The target was a TetR family transcriptional regulator from Bacillales.

Target sequence: MKEKITTQSIILFEKKGFSQTSIQDIVDVLEVTKGTFYYYFSSKEQLLMDIHSDYITNLLERQQLILDNQNLSQKEKLSRTIRLLVTDIADKGPSARVFFREVRHLANENIENIKKKRDQFRLNIEKTVNEGVQQGEFRKGLRTDMITFGILGITNWSYQWYKPDGEISIDELVEIYVDMILKGIEQ

Starting minibinder sequence: HDDFDDDFREFAYFFAQILSRYLNSGDPSPKTEKILMQALAFFFAFFDEDGDFTLEDVLEFLRRFR

The predicted pose of the binder on its target:
Amino acid sequence: MKEKITTQSIILFEKKGFSQTSIQDIVDVLEVTKGTFYYYFSSKEQLLMDIHSDYITNLLERQQLILDNQNLSQKEKLSRTIRLLVTDIADKGPSARVFFREVRHLANENIENIKKKRDQFRLNIEKTVNEGVQQGEFRKGLRTDMITFGILGITNWSYQWYKPDGEISIDELVEIYVDMILKGIEQ
Amino acid sequence: HDDFDDDFREFAYFFAQILSRYLNSGDPSPKTEKILMQALAFFFAFFDEDGDFTLEDVLEFLRRFR
Repeated sequence: MKEKITTQSIILFEKKGFSQTSIQDIVDVLEVTKGTFYYYFSSKEQLLMDIHSDYITNLLERQQLILDNQNLSQKEKLSRTIRLLVTDIADKGPSARVFFREVRHLANENIENIKKKRDQFRLNIEKTVNEGVQQGEFRKGLRTDMITFGILGITNWSYQWYKPDGEISIDELVEIYVDMILKGIEQ
Repeated sequence: HDDFDDDFREFAYFFAQILSRYLNSGDPSPKTEKILMQALAFFFAFFDEDGDFTLEDVLEFLRRFR
């Protein structure tokens, strides 16, 4: 039941927005009571915080699997990280869009753990690029912070224009972004 | 505030070099170039349009997607 409430809330938050979605809207669709909602979540804001925390925790865990693979070059780790970010547009679009659009509704103190995980994800990309420079995979003189900013910017901004039913598949978009970044920074 | 303007200028210059190396590296198809230019136009328009967005807006945007 907790997972059903969460999934339906993500759908409603994406379509109507956080502020425009009431607890009654959520429980009505599931044919349960507000009492059932409050058994799992203290408030709508607590639910939104859990959605954000679950998304970034899962994203960081998937990134860590890439980083822990000792058979991958830094180029390969970076390619798989870009793939991870881009494929989420298609695979986790509602959850990712809620994460992107609605973070401003969280109380400042409650987002501290989310911010730390977001920072760790970014710093892991920066480390991958820096290690690629140190190992001779990427050219010297790169601004690793600027490369990381560019990767996160172009991948995350794709939510604004990418259409799954358009002329380009998500795999083609991954290939374009990976090829651009790698050819821009490799020896 | 002035630091953001310098950082954004450095980013734009740096990213233009990445793009130039890619476009000159070989054979991106006309379709590939069109898609990439669209993606970059959306990304850079966020920073450049009418000054409606600050450095803090940009940083907040990026923080949301980490």

All structures and effects on binding described here were predicted computationally, and none was measured in the laboratory.

## Mutant 1

The binder mutations F11→W/F14→L/F43→M gave a predicted loss against the starting design, which remained the template. On helix 1, F11 had rested against target M146, F149 and G150, and F14 against L142, M146 and I147. On helix 2, F43 had covered target F149, G150, G153, I154 and W157. The mutant could not be placed reliably, leaving the cause unresolved.

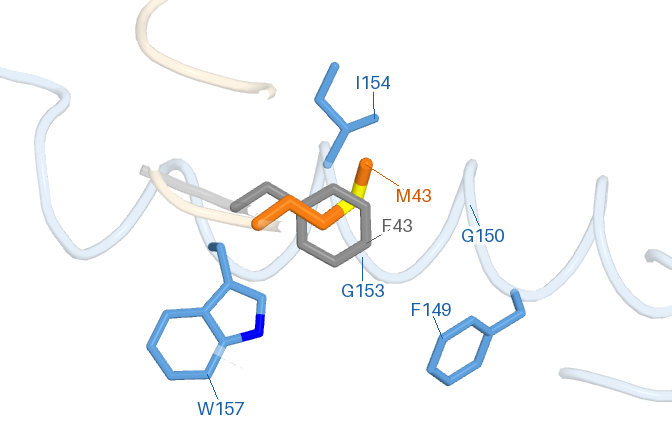
F43→M is shown with the old side chain in gray, the new in orange, and target F149, G150, G153, I154 and W157 in blue. Here and below, any dashes link polar atoms that lie close in one sampled model; the text follows the consensus of the predictions, so the two can differ.

## Mutant 2

F14→Y/Y22→W/T32→S produced a large predicted gain and became the template. Y14 kept an aromatic ring against target M146 and added a hydrogen bond to the R143 backbone. The larger W22 retained target D179, M180 and K183, reached I176 and hydrogen-bonded to D179. S32 still touched target I176, and binder S25 newly met target K183. Pairing ring packing with hydrogen bonds plausibly helped, although no mutation was tested alone.

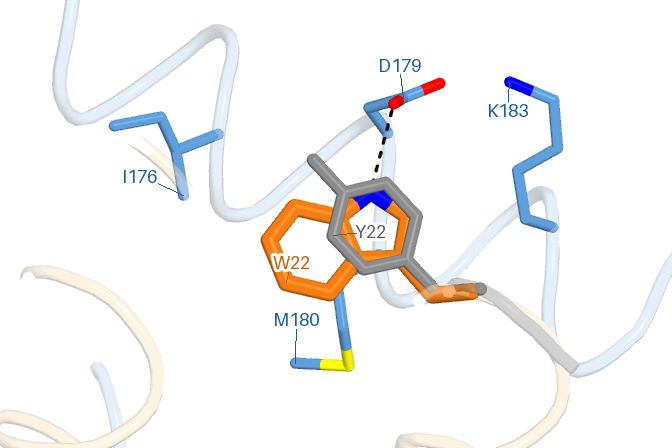
Y22→W is shown beside target I176, D179, M180 and K183.

## Mutant 3

With F8→L/Y14→E/F42→V came a large predicted loss. L8 gave up the contact F8 had made with target F149. E14 preserved the backbone hydrogen bond to target R143, and V42 still met Q160 and W161. Binder W22 lost target I176, although I18 and L19 gained packing. Reduced aromatic surface on helix 1 may have mattered.

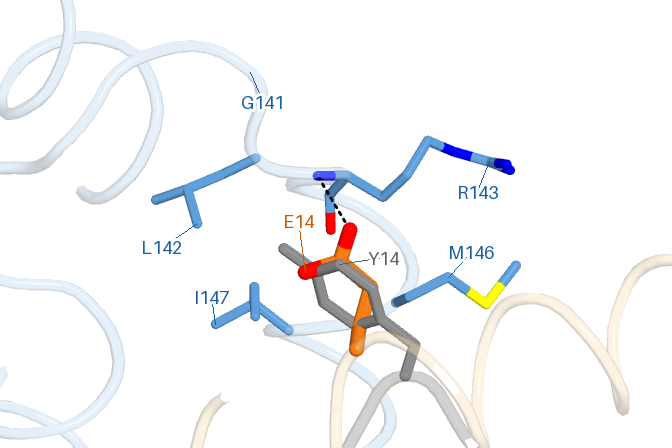
Y14→E is shown near target L142, R143, M146 and I147.

## Mutant 4

D27→S/K31→R/A39→S led to a predicted loss. In the binder loop, S27 replaced a salt bridge to target K183 with a hydrogen bond to D179. R31 kept the salt bridge to target E172 but not the bond to the E167 backbone. A39 had nestled among target I154, W161 and Y177, whereas S39 touched only W161, suggesting that a hydroxyl suited this hydrophobic site poorly.

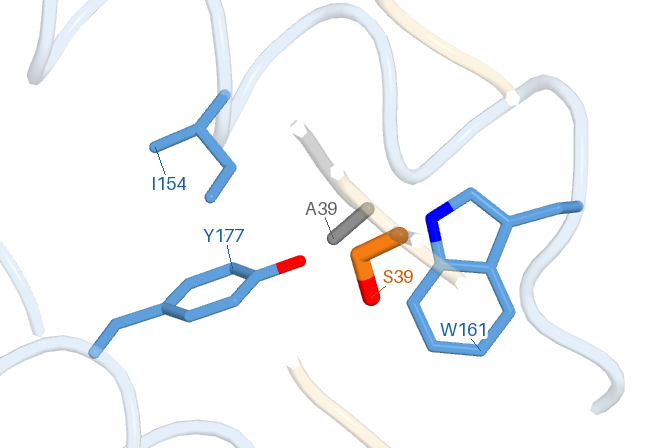
A39→S is shown among target I154, W161 and Y177.

## Mutant 5

For F8→V/Y14→S/A39→V, the result was a predicted loss. V8 no longer reached target F149, and S14 only grazed R143 and M146. V39 kept target I154 but exchanged W161 and Y177 for M180. The binder shifted, drawing its F15 away from target G150, M180 and I181. The branched valine may have crowded its site while the shorter side chains loosened helix 1.

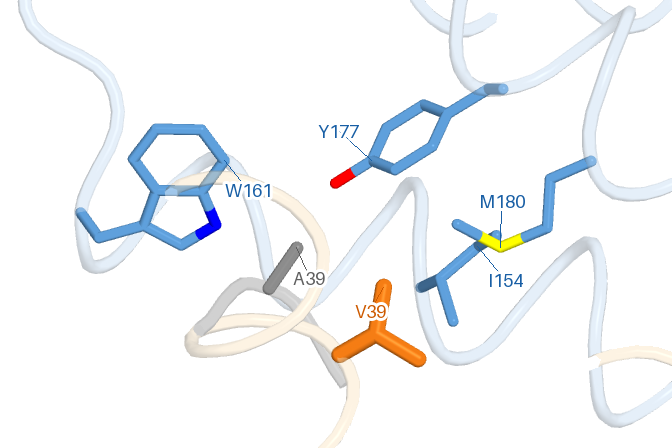
A39→V is shown with target I154, W161, Y177 and M180.

## Mutant 6

Y14→W/F15→Y/R21→E caused a large predicted loss, with no dependable model of the complex. In the template, Y14 had bonded to the target R143 backbone, F15 had lain against target G150, M180 and I181, and R21 had bonded to the target backbone at K183, G184 and E186. Burying a hydroxyl at position 15 could have been costly, as could removing arginine's hydrogen-bond donors.

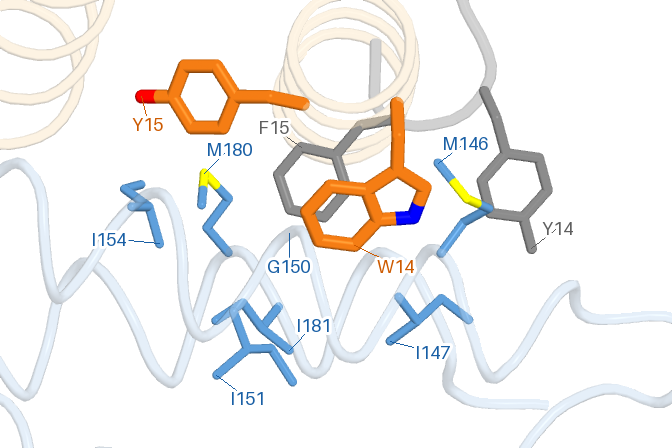
F15→Y and Y14→W are shown near target M146, I147, G150, M180 and I181.

## Mutant 7

Introducing F11→M/K31→R/L36→I brought a predicted loss. M11 held target M146 and F149 but lost G150, where a flat ring may have fitted better. R31 kept the polar bonds of K31, and I36 still met target I176, Y177 and M180. Elsewhere, binder W22 and F43 lost target I176 and F149, respectively, so even conservative mutations appeared to disturb nearby packing.

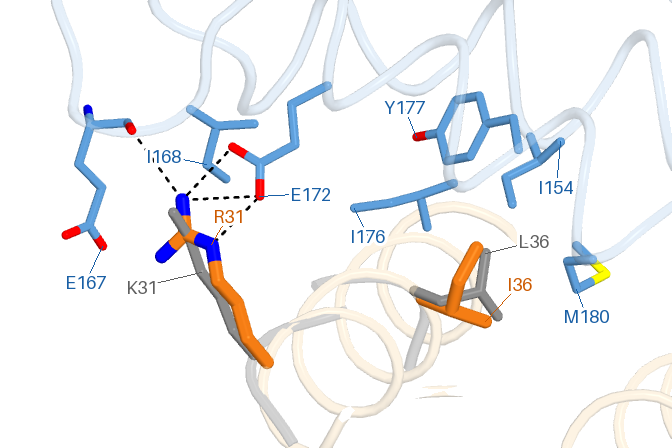
L36→I and K31→R are shown beside target E167, E172, I176, Y177 and M180.

## Mutant 8

F11→Y/F42→S/F47→Y resulted in a large predicted loss, and the binder's position became uncertain. F11 and F47 had both touched target F149, while F42 had leaned on Q160 and W161. The nonpolar site around binder position 11 may have left a tyrosine hydroxyl without a partner, but the three effects could not be separated.

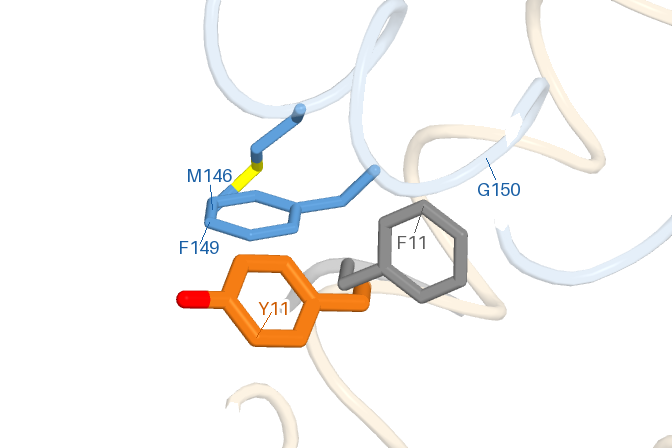
F11→Y is shown against target M146, F149 and G150.

## Mutant 9

The combination F15→L/F43→M/F46→R showed a large predicted loss. L15 made no lasting contact where F15 had met target G150, M180 and I181. M43 kept target G153, I154 and W157 but relinquished F149 and G150, while R46 stayed on W157. Glycine leaves a shallow hollow on a helix, which the two phenyl rings probably filled better than their replacements.

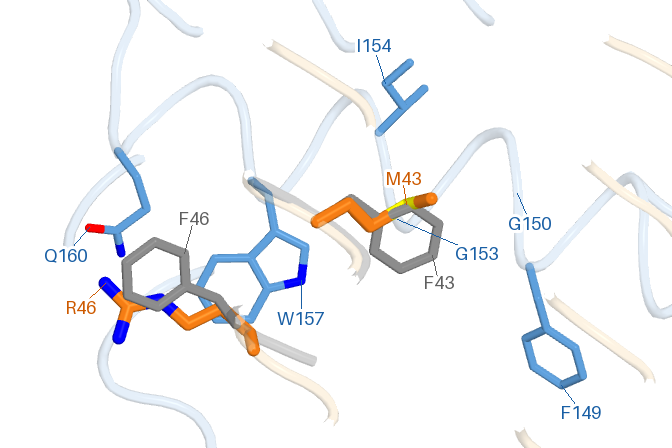
F43→M and F46→R are shown with target F149, G150, G153, I154, W157 and Q160.

## Mutant 10

E10→A/F42→W/F43→K yielded a large predicted loss, and no trustworthy arrangement emerged. Alanine could not reproduce the salt bridge from E10 to target R143, and W42 added bulk at a position facing Q160 and W161. K43 put a charge where phenylalanine had covered the nonpolar stretch from target F149 to W157, a likely penalty.

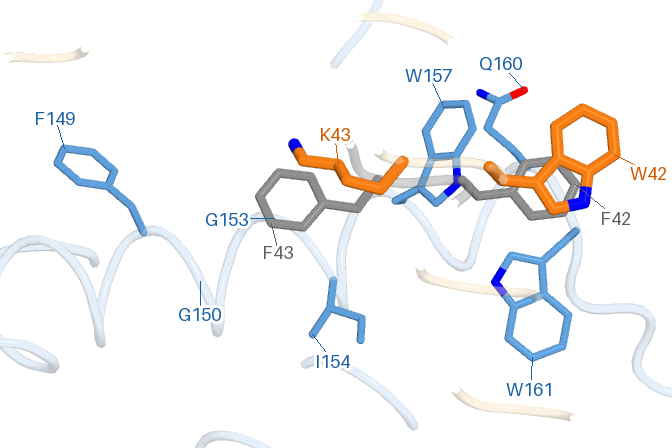
F43→K and F42→W are shown near target F149, I154, W157, Q160 and W161.

## Mutant 11

R21→D/D27→E/K31→L incurred a large predicted loss, leaving the binding mode undefined. D27 had paired with target K183, and E27 retained its charge. Aspartate, however, could not donate the hydrogen bonds R21 had made to the target backbone, nor could leucine replace the salt bridge from K31 to target E172. These links may have outweighed any repulsion between binder R21 and target R139.

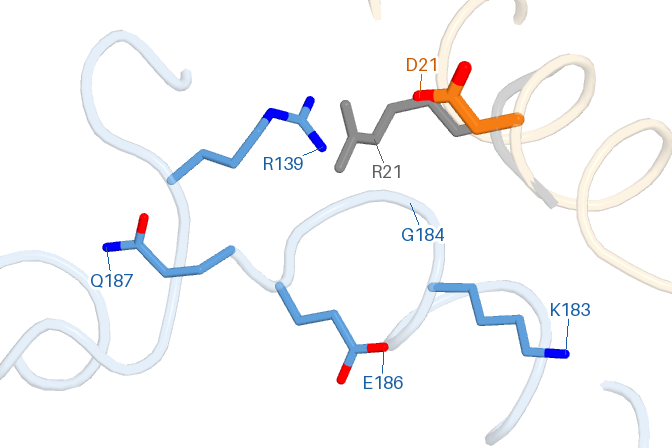
R21→D is shown beside target R139, K183, G184 and E186.

## Mutant 12

D27→G/I35→V/F42→I left predicted binding essentially unchanged, and the template was retained. G27 lost the salt bridge to target K183 but also removed a negative charge near D179, effects that may have cancelled. V35 still reached target I168 and I176, while I42 kept W161 without Q160. Smaller side chains thus seemed tolerable in this combination.

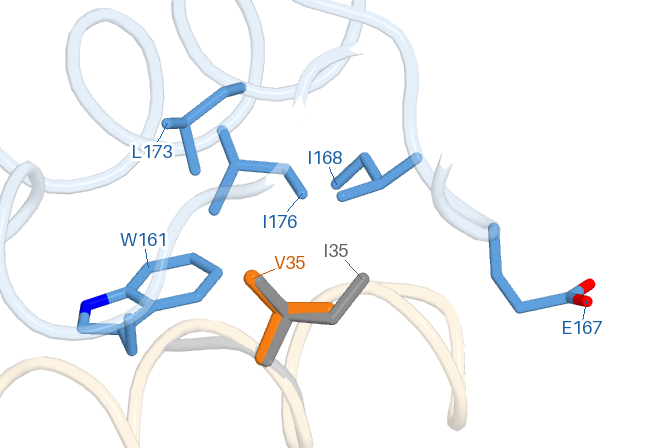
I35→V is shown among target W161, I168, L173 and I176.

## Mutant 13

D27→S/F42→R/F47→E delivered a predicted gain and was carried forward as the template. S27 gave up the salt bridge to target K183 but turned a like-charge encounter with D179 into a hydrogen bond. R42 lost target Q160 yet stayed against W161, as arginine often does with aromatic rings. Whereas F47 had touched target F149, E47 lay against W157 and hydrogen-bonded to it. Polar groups apparently suited these positions, although D27→S had also accompanied the predicted loss of mutant 4.

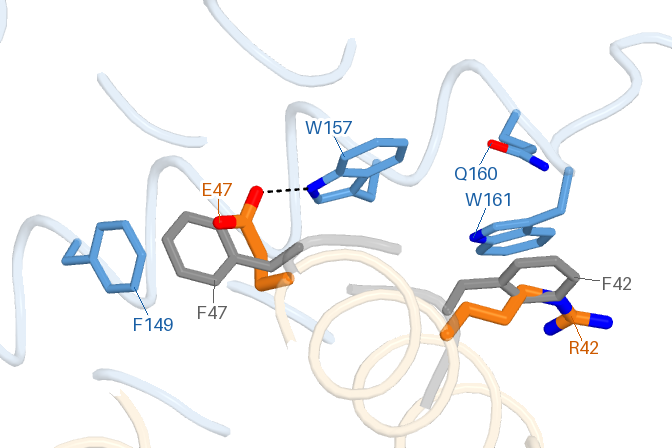
F42→R and F47→E are shown with target F149, W157, Q160 and W161.

## Mutant 14

D2→S/F15→W/K31→R registered a predicted loss against the new template. Position 2 made no stable contact before or after. W15 kept the partners of F15, adding target I147 and a hydrogen bond to the M146 backbone, while R31 kept target E172 and bonded to the E167 backbone. However, binder F8 and F43 both lost target F149, and W22 lost I176. The bulkier indole may have gained its contacts at its neighbors' expense.

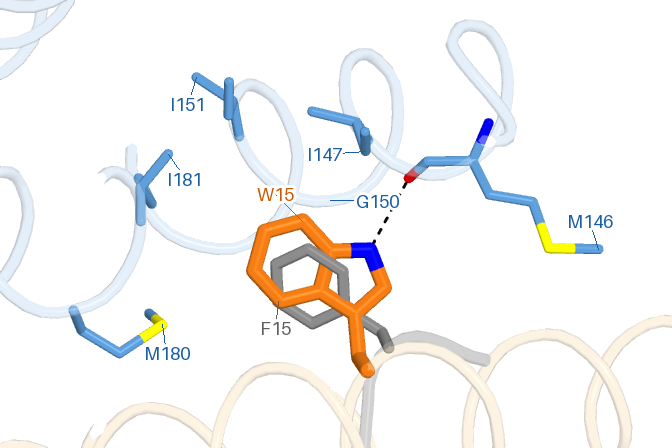
F15→W is shown near target M146, I147, G150, M180 and I181.

## Mutant 15

For I18→L/L36→K/F43→M, the predicted loss was large, and the complex could not be modelled with confidence. I18 had sat against target G184, L36 against I176, Y177 and M180, and F43 across the patch around G150 and G153. Burying K36 among hydrophobic residues was a plausible cause, but every mutant containing F43→M had also fared worse than its template.

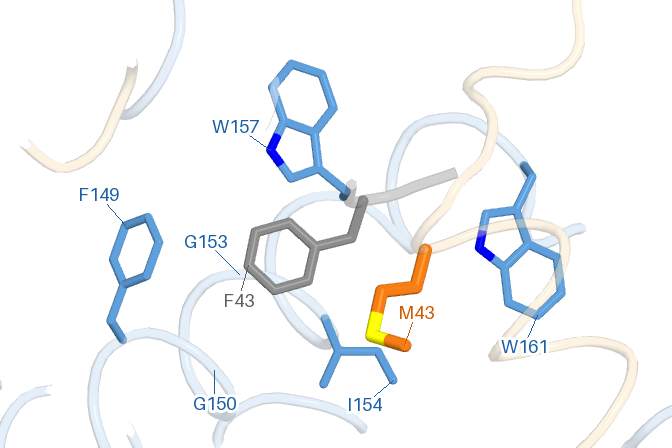
F43→M is shown with the mutant laid onto the template's pose, beside target F149, G150, G153, I154 and W157.

## The final design and the target's preferences

Mutant 13 was the best design overall. Carrying F14→Y/Y22→W/D27→S/T32→S/F42→R/F47→E, it had a confidently modelled interface and a large predicted gain over the start.

Final sequence: HDDFDDDFREFAYYFAQILSRWLNSGSPSPKSEKILMQALARFFAFEDEDGDFTLEDVLEFLRRFR

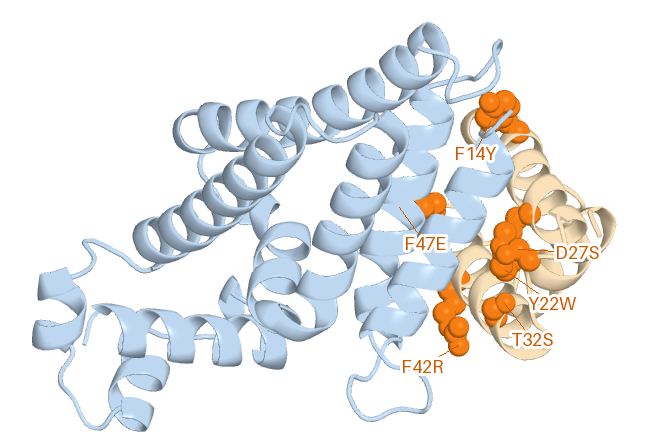
The final complex is shown with the target in pale blue, the binder in pale orange, and side chains differing from the start as orange spheres.

Because mutations were always combined, preferences at single positions remained inferences. The predictions favored a hydrophobic center, with binder F11, F15 and F43 surrounding target G150, L36 against I176, Y177 and M180, and a small A39 beside I154 and W161. Around it, they favored aromatics able to hydrogen-bond, Y14 to the target R143 backbone and W22 to D179. Binder E10 and K31 supplied salt bridges to target R143 and E172, and R21 donated hydrogen bonds to the target backbone. Binder positions 27, 42 and 47 accepted polar side chains facing target D179, W161 and W157, respectively.

The predictions argued against resizing the central phenylalanines, placing charges or hydroxyls in the hydrophobic center, enlarging A39, removing the ring at position 14 or making position 21 acidic.